Nanobody design against ribonuclease P protein

The target was the protein component of ribonuclease P from Flavobacteriaceae, part of the enzyme that trims precursor tRNAs. The site centred on two loops and an adjoining strand, bordered by helices.

Target sequence: MNYRFPKEEKLKSKKCVELLFSEGAAVTKFPLRLVFIATDLPKNVPVQAGVSVAKRRFKKAVTRNHIKRLMREAYRLHKNEVFNRISTSYAFMFLYIGKQEPTFEEIDASMTRLLEKFIEKIDATNTLEN

Starting nanobody (VHH) sequence: QVQLVESGGGSVQAGGSLRLSCAASGVLDGIRNMGWFRQAPGKQREFVAAINLSSGSTYYADSVKGRFTITRDNAKNTMYLQMDSLKPEDTAVYYCNANIFRSPTRVDQYWGQGTQVTVSS

Predicted structure:
């Protein structure tokens, strides 16, 4: 299992981020929300992912960067549960929607359930008859 | 609307090779990605390989990188999985998969009925 979060898996396209927020679907497990779209990606990767923490909720950059680090850490530990279940490409944006600075344990538990909800949601489009 | 038919499965000794085929028919417009999954008894279905049909980009599960190669013949609407250096742990039913993007948030998935691959030691 590859637990790294390399540059190729990081979402950087401004157009893709705009599309995520204008047309994306979401799943939520407090204190995290995942916004996603199915899209072609410029690299040979199944997902490009980003993380976001709103300035209006956390004024200090050091606090926002700490939360983002926890989210990336949890993602890289669980991403293979998604990669193993999809054959098409997705762009992900993880949003921190909590009001207080979290522990890693809170983020990790939420990330685990959040990614399960993502799979459940995309599986609801289900196999069509041959 | 899309029918997928796998073929090429069978029995082989470890170290051997097999080539799986997936023929697509029906309304094929809009297929964005095709891929292979496999399911061993008592396990969840797992991703094996995928190909993006417009760019030709390929992606492989770590467990098969360097041993399996996915390709496509556009003229025949057929996707292939060349499986080399087969191991007993590759034993599974292999399913072909195709994805049509209806929107950025709606992906219709189509599946074949599967083909058995058995690798004996």
């Amino acid at each position: 299992m590859n637990y790294r979060f390399p540059k190729e898996e990081k979402l950087k396209s401004k157009k893709c981020v705009e599309l995520l927020f204008s047309e994306g679907a979401a799943v939520t497990k407090f204190p995290l929300r995942l916004v996603f779209i199915a899209t072609d990606l410029p690299k040979n990767v199944p997902v490009q992912a980003g993380v976001s923490v709103a300035k209006r909720r956390f004024k200090k950059a050091v606090t926002r960067n700490h939360i983002k680090r926890l989210m990336r850490e949890a993602y890289r530990l669980h991403k293979n549960e998604v990669f193993n279940r999809i054959s098409t490409s997705y762009a992900f944006m993880f949003l921190y929607i909590g009001k207080q600075e979290p522990t890693f344990e809170e983020i990790d538990a939420s990330m685990t359930r959040l990614l399960e909800k993502f799979i459940e949601k995309i599986d609801a489009t289900n196999t069509l008859e041959n | 609307q899309v029918q997928l038919v796998e073929s090429g499965g069978g029995s082989v000794q470890a170290g051997g090779s097999l080539r799986l085929s997936c023929a697509a028919s029906g309304v094929l417009d809009g297929i964005r990605n095709m891929g292979w999954f496999r399911q061993a008894p008592g396990k969840q279905r797992e991703f094996v390989a995928a190909i993006n049909l417009s760019s030709g980009s390929t992606y492989y599960a770590d467990s098969v990188k360097g041993r399996f190669t996915i390709t496509r013949d556009n003229a025949k609407n057929t996707m292939y999985l060349q499986m080399d250096s087969l191991k007993p742990e590759d034993t599974a039913v292999y399913y072909c998969n195709a994805n049509i993007f209806r929107s950025p948030t709606r992906v219709d998935q189509y599946w074949g009925q599967g083909t058995q691959v058995t690798v004996s030691s």

All structures and effects on binding were computed, not measured. Numbering is sequential along each chain and follows no antibody scheme. Substitutions always refer to the binder, and each variant was compared with its parent, the best design up to that point.

At the start, binder Phe37, Phe47, Ala50, Asn97 and Asn99 surrounded target Ser87, while binder Asn33 hydrogen-bonded to target Thr88. Binder Arg32 and Asn52 engaged target Asp40. In CDR3, Phe101 lay against target Ala38, Thr39 and Thr88, and binder Pro104 shared a backbone hydrogen bond with that alanine.

F101Q was predicted to be strongly deleterious. With glutamine replacing the ring, the binder could not be placed reliably, suggesting that a flexible amide is a poor substitute for a broad aromatic face across target Ala38, Thr39 and Thr88.

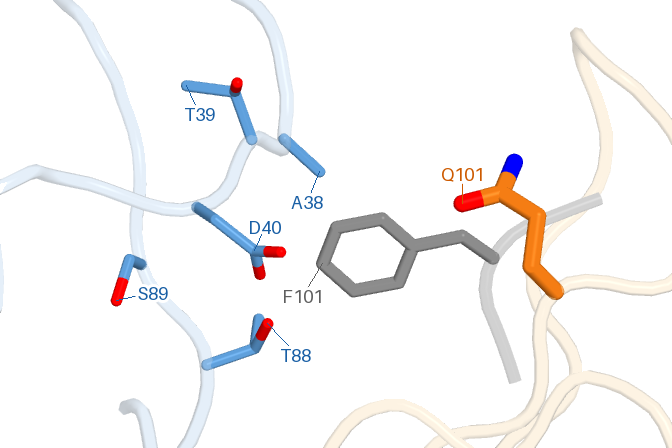
F101Q overlaid on the parent pose near target Ala38, Thr39 and Thr88, with the old side chain gray, the new one orange and target residues blue. The close-ups each come from a single predicted structure, whose polar contacts are dashed; only those that persist from model to model count as bonds in the text.

R32N, A50P, N97Y and V107F together gave a much poorer predicted binder. The salt bridge to target Asp40 disappeared, and binder Tyr97 bonded to the backbone of target Ser87. New contacts from binder Pro50 to target Asn44, and from binder Phe107 to target Thr88 and Asn126, apparently did not compensate.

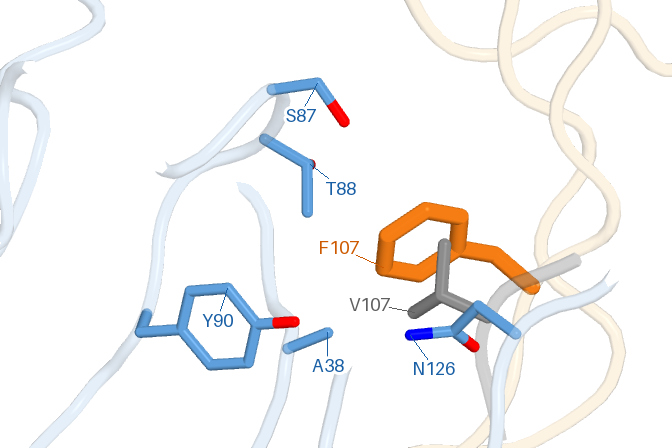
V107F near target Thr88, Tyr90 and Asn126.

D29S was predicted to be neutral. Neither side chain at this CDR1 position made lasting contact with the target, which probably explains why removing the charge mattered little.

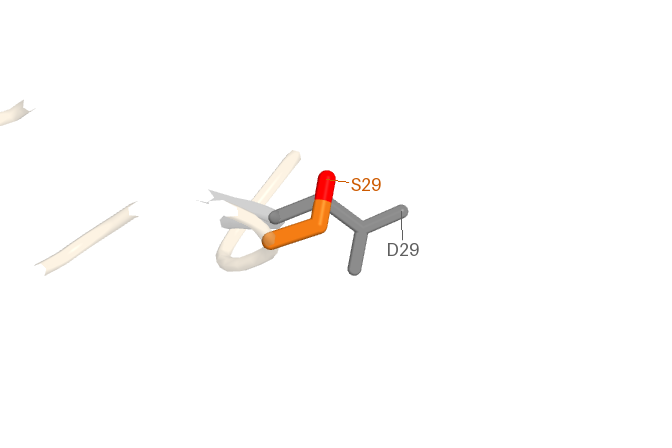
D29S, with no target residue close enough to be drawn.

N52K with T105S left predicted affinity about the same. In CDR2, lysine traded the hydrogen bond to target Asp40 for one to the backbone of target Leu41. In CDR3, the smaller serine still reached target Ala25 but no longer Gly24. The parent was retained.

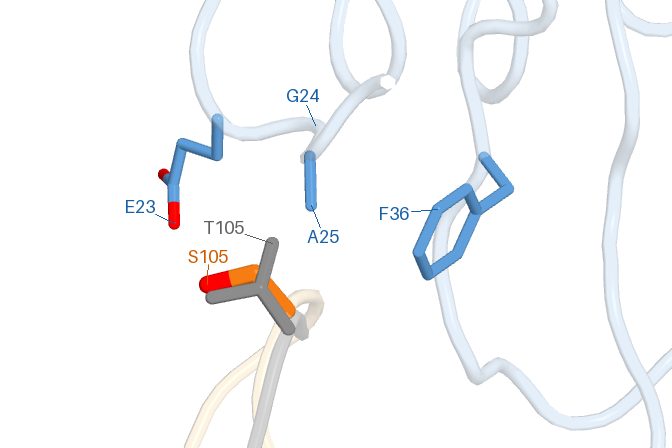
T105S beside target Gly24 and Ala25.

N97L with F101R was strongly disfavored by the calculation, and no dependable complex emerged. Leucine cannot supply a side-chain hydrogen bond to target Ser87, and arginine put a charge where the ring had covered uncharged residues. Either could have been responsible.

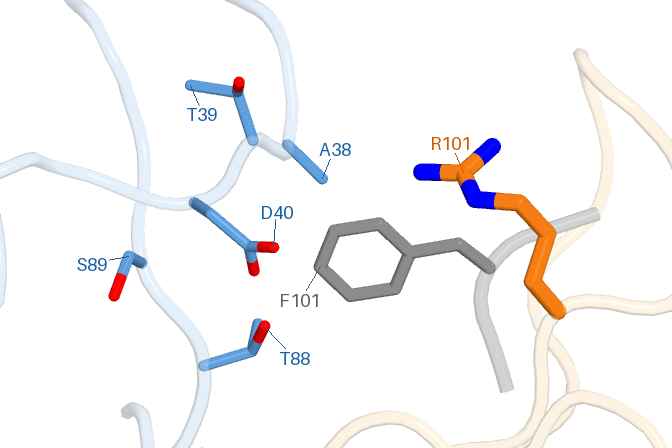
F101R overlaid on the parent pose near target Ala38, Thr39 and Thr88.

S54R increased predicted affinity and was carried forward. This CDR2 position only grazed target Asp40 before and after, although binder Tyr59 gained contact with target Val45. Attraction between arginine and aspartate may have helped, but the contacts gave no clear explanation.

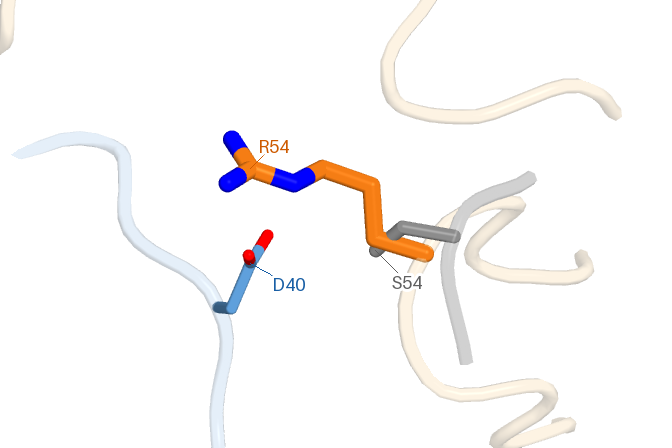
S54R near target Asp40.

The P104G variant was predicted to bind far more weakly. Proline had rested against target Glu23 and Ile37, and without it the binding mode became uncertain. Glycine offers no such packing and may have loosened CDR3 in this parent.

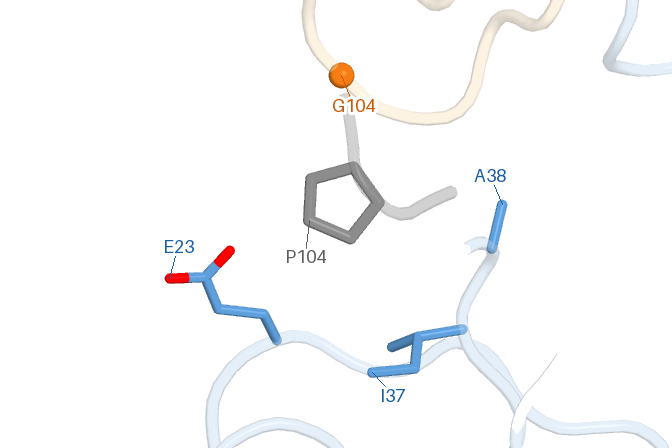
P104G overlaid on the parent pose near target Glu23, Ile37 and Ala38.

Combining N52R, N99Q, S103G and P104G sharply decreased predicted affinity, again leaving no reliable placement. Longer side chains may have disturbed the hydrogen bonds to target Asp40 and Ser87. Binder Ser103 had no persistent contact to lose, and P104G alone might account for the result.

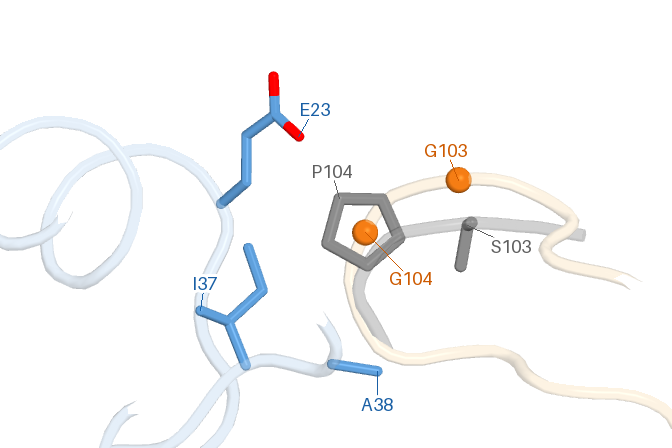
P104G and S103G near target Glu23, Ile37 and Ala38.

S57H with T58Q was predicted to be neutral and was not kept. Histidine exchanged a hydrogen bond to target Asn44 for packing along target Pro42, Lys43 and Asn44. Binder position 58 kept its bond to that asparagine, presumably because it came from the backbone.

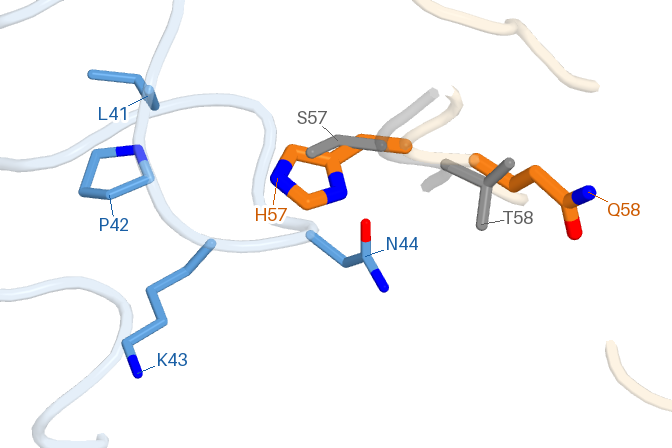
S57H and T58Q beside target Pro42, Lys43 and Asn44.

N33S, S57N, P104G and D108V produced a better predicted binder, which became the parent. In CDR1, Ser33 added hydrogen bonds to target Thr88 and the backbone of target Ser87. Binder Asn57, longer than serine, reached the backbone of target Leu41 and Lys43. Binder Gly104 lost the proline's packing but kept the backbone bond to target Ala38. Binder position 108 stayed peripheral, and binder Arg102 gained a salt bridge to target Glu129. The new polar contacts may have offset the glycine's cost, though no single substitution could be credited.

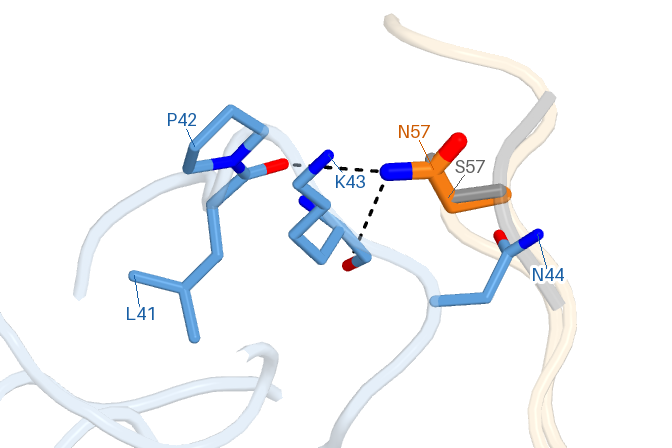
S57N beside target Leu41, Lys43 and Asn44.

R54K, N57S, T58F and Y59I were together predicted to be highly deleterious. Lysine preserved a salt bridge that binder Arg54 made with target Asp40 in this parent, and isoleucine extended the packing to target Pro46. However, binder positions 57 and 58 lost their hydrogen bonds to target Leu41, Lys43 and Asn44, a plausible source of the decline.

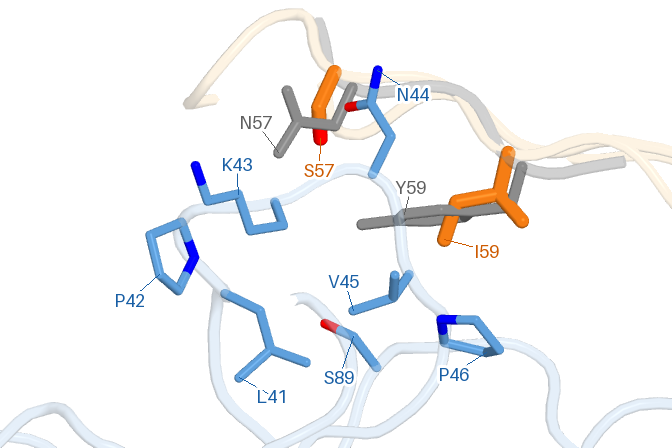
Y59I and N57S along the target loop from Leu41 to Pro46.

Predicted affinity fell steeply with S33N, N57F, V107P and Y110F, and the complex could not be modelled with confidence. The first two substitutions replaced hydrogen-bonding partners of both target loops. The others altered marginal contacts, although proline could also have reshaped CDR3.

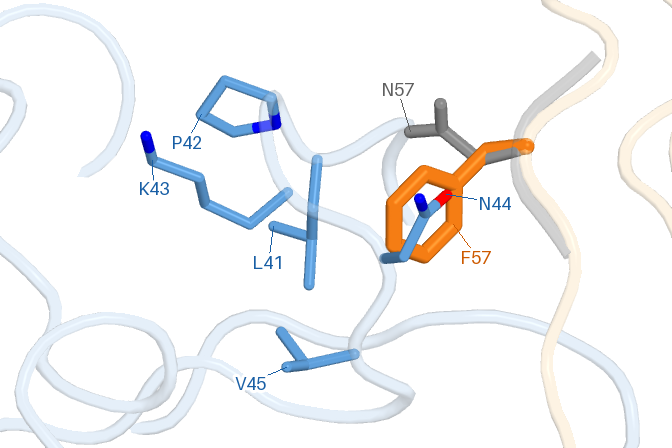
N57F overlaid on the parent pose near target Leu41, Lys43 and Asn44.

The calculation strongly disfavored the variant with S33T, N52R, F101T and V108T. Binder Thr101 only brushed the surface that phenylalanine had covered, and binder Thr33 lost the bond to target Ser87. Binder Arg52 left target Asp40 for Lys43, Val45 and Ser89, while framework contacts with target Asn84, Arg85 and Ile86 were lost. Gains such as binder Thr108 packing against target Thr127 and Glu129 evidently fell short.

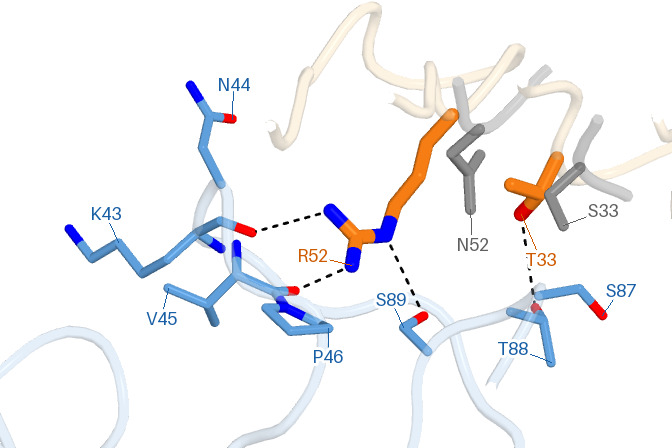
N52R and S33T near target Lys43, Val45, Thr88 and Ser89.

Y59I with F101W was predicted to be beneficial, and both were carried forward. Isoleucine added target Pro46 to the contacts with Asn44 and Val45. Tryptophan spanned target Ala38, Thr39 and Asp40 and hydrogen-bonded to Thr88, suggesting that a larger ring with a donor suits this partly polar patch. Binder Asn99 gained a bond to the backbone of target Ser87, while CDR2 gave up a salt bridge and two hydrogen bonds. Neither substitution was tested alone.

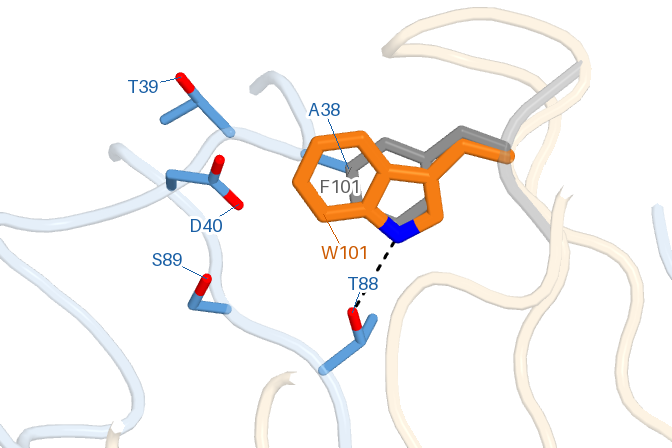
F101W near target Ala38, Thr39, Asp40 and Thr88.

N52F with T105V made a far poorer predicted binder. Valine met target Gly24 and Ala25 as threonine had. Phenylalanine lay against target Ser89 instead of bonding to Asp40, and binder Ser33 lost part of its hold on target Ser87 and Thr88. The bulky ring seemed the likelier cause, despite new bonds from CDR3 to target Thr127.

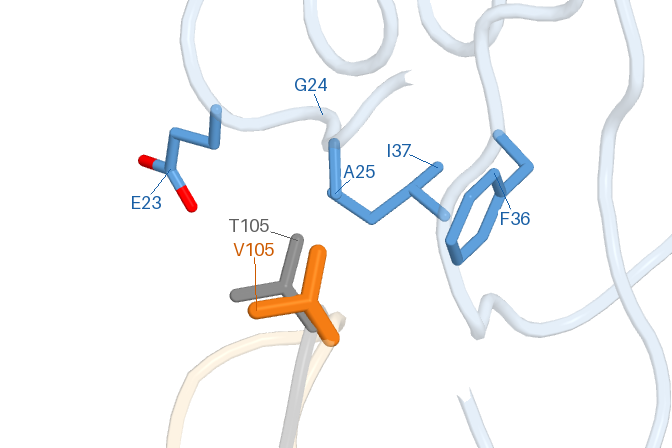
T105V beside target Gly24 and Ala25.

With S33T and N52V, the nanobody was predicted to bind much more weakly. The pose shifted, and neither position stayed in contact, forfeiting their bonds to target Ser87, Thr88 and Asp40. Valine lacks a polar side chain, and threonine's extra methyl may have fitted poorly.

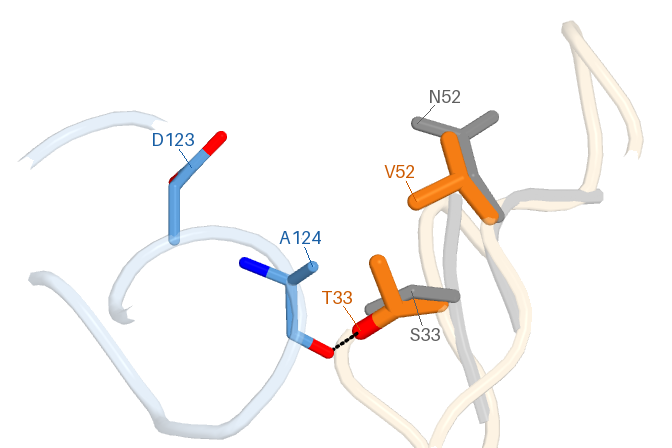
S33T and N52V, with the parent overlaid on the variant's pose near target Asp123 and Ala124.

N97H, G104D, R106Y and V107F greatly decreased predicted affinity, leaving no trustworthy pose. Tyrosine could not maintain the salt bridge from binder Arg106 to target Glu129. The larger side chains at binder positions 97 and 104 may have crowded target Ser87 and Ala38, whereas binder Val107 had made only glancing contacts.

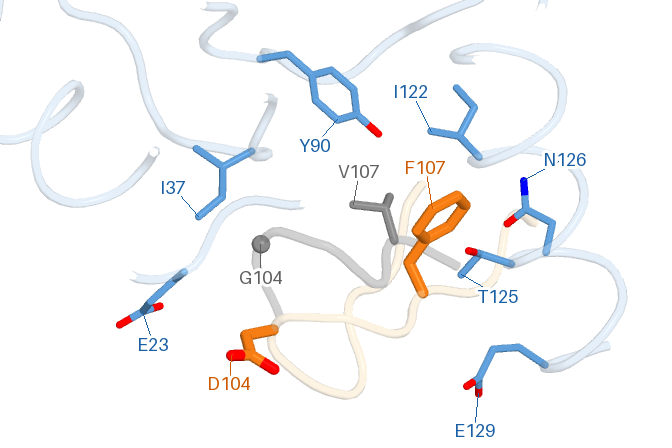
V107F and G104D overlaid on the parent pose near target Glu23, Ile37, Tyr90 and Asn126.

R32K made no appreciable difference to predicted affinity, so arginine stayed. The salt bridge to target Asp40 was lost, suggesting that it was dispensable in this parent.

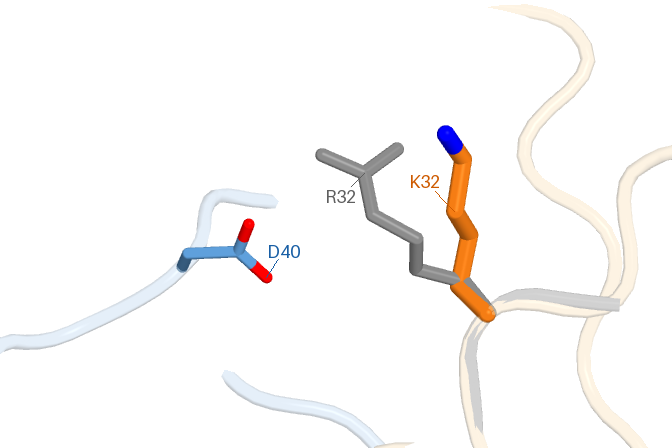
R32K near target Asp40.

The best design carried N33S, S54R, S57N, Y59I, F101W, P104G and D108V. It was a far better predicted binder than the starting nanobody, and its interface was modelled with confidence.

Final sequence: QVQLVESGGGSVQAGGSLRLSCAASGVLDGIRSMGWFRQAPGKQREFVAAINLRSGNTIYADSVKGRFTITRDNAKNTMYLQMDSLKPEDTAVYYCNANIWRSGTRVVQYWGQGTQVTVSS

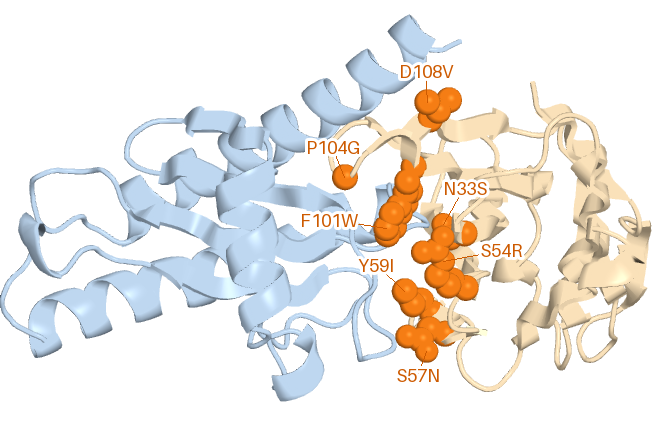
The final complex, with the target pale blue, the binder pale orange and the side chains that differ from the start as orange spheres.

Overall, the predictions favored small polar side chains around target Ser87 and Thr88, supplied by binder Ser33, Asn97 and Asn99 and flanked by framework Phe37 and Phe47. They favored an aromatic ring at binder position 101 over target Ala38 and Thr39. Along the target loop from Asp40 to Pro46, the preferred binder had hydrogen-bonding residues at positions 52 and 57 and a hydrophobic one at 59. Binder position 104 contributed a backbone bond to target Ala38, with glycine tolerated in only one combination.

The calculations argued against replacing the ring at binder position 101 with glutamine, arginine or threonine. They also disfavored variants with hydrophobic residues at 52, threonine at 33 or bulkier residues at 97, although that evidence came only from combined substitutions. Binder positions 29 and 32 accepted serine and lysine, respectively, with little predicted effect.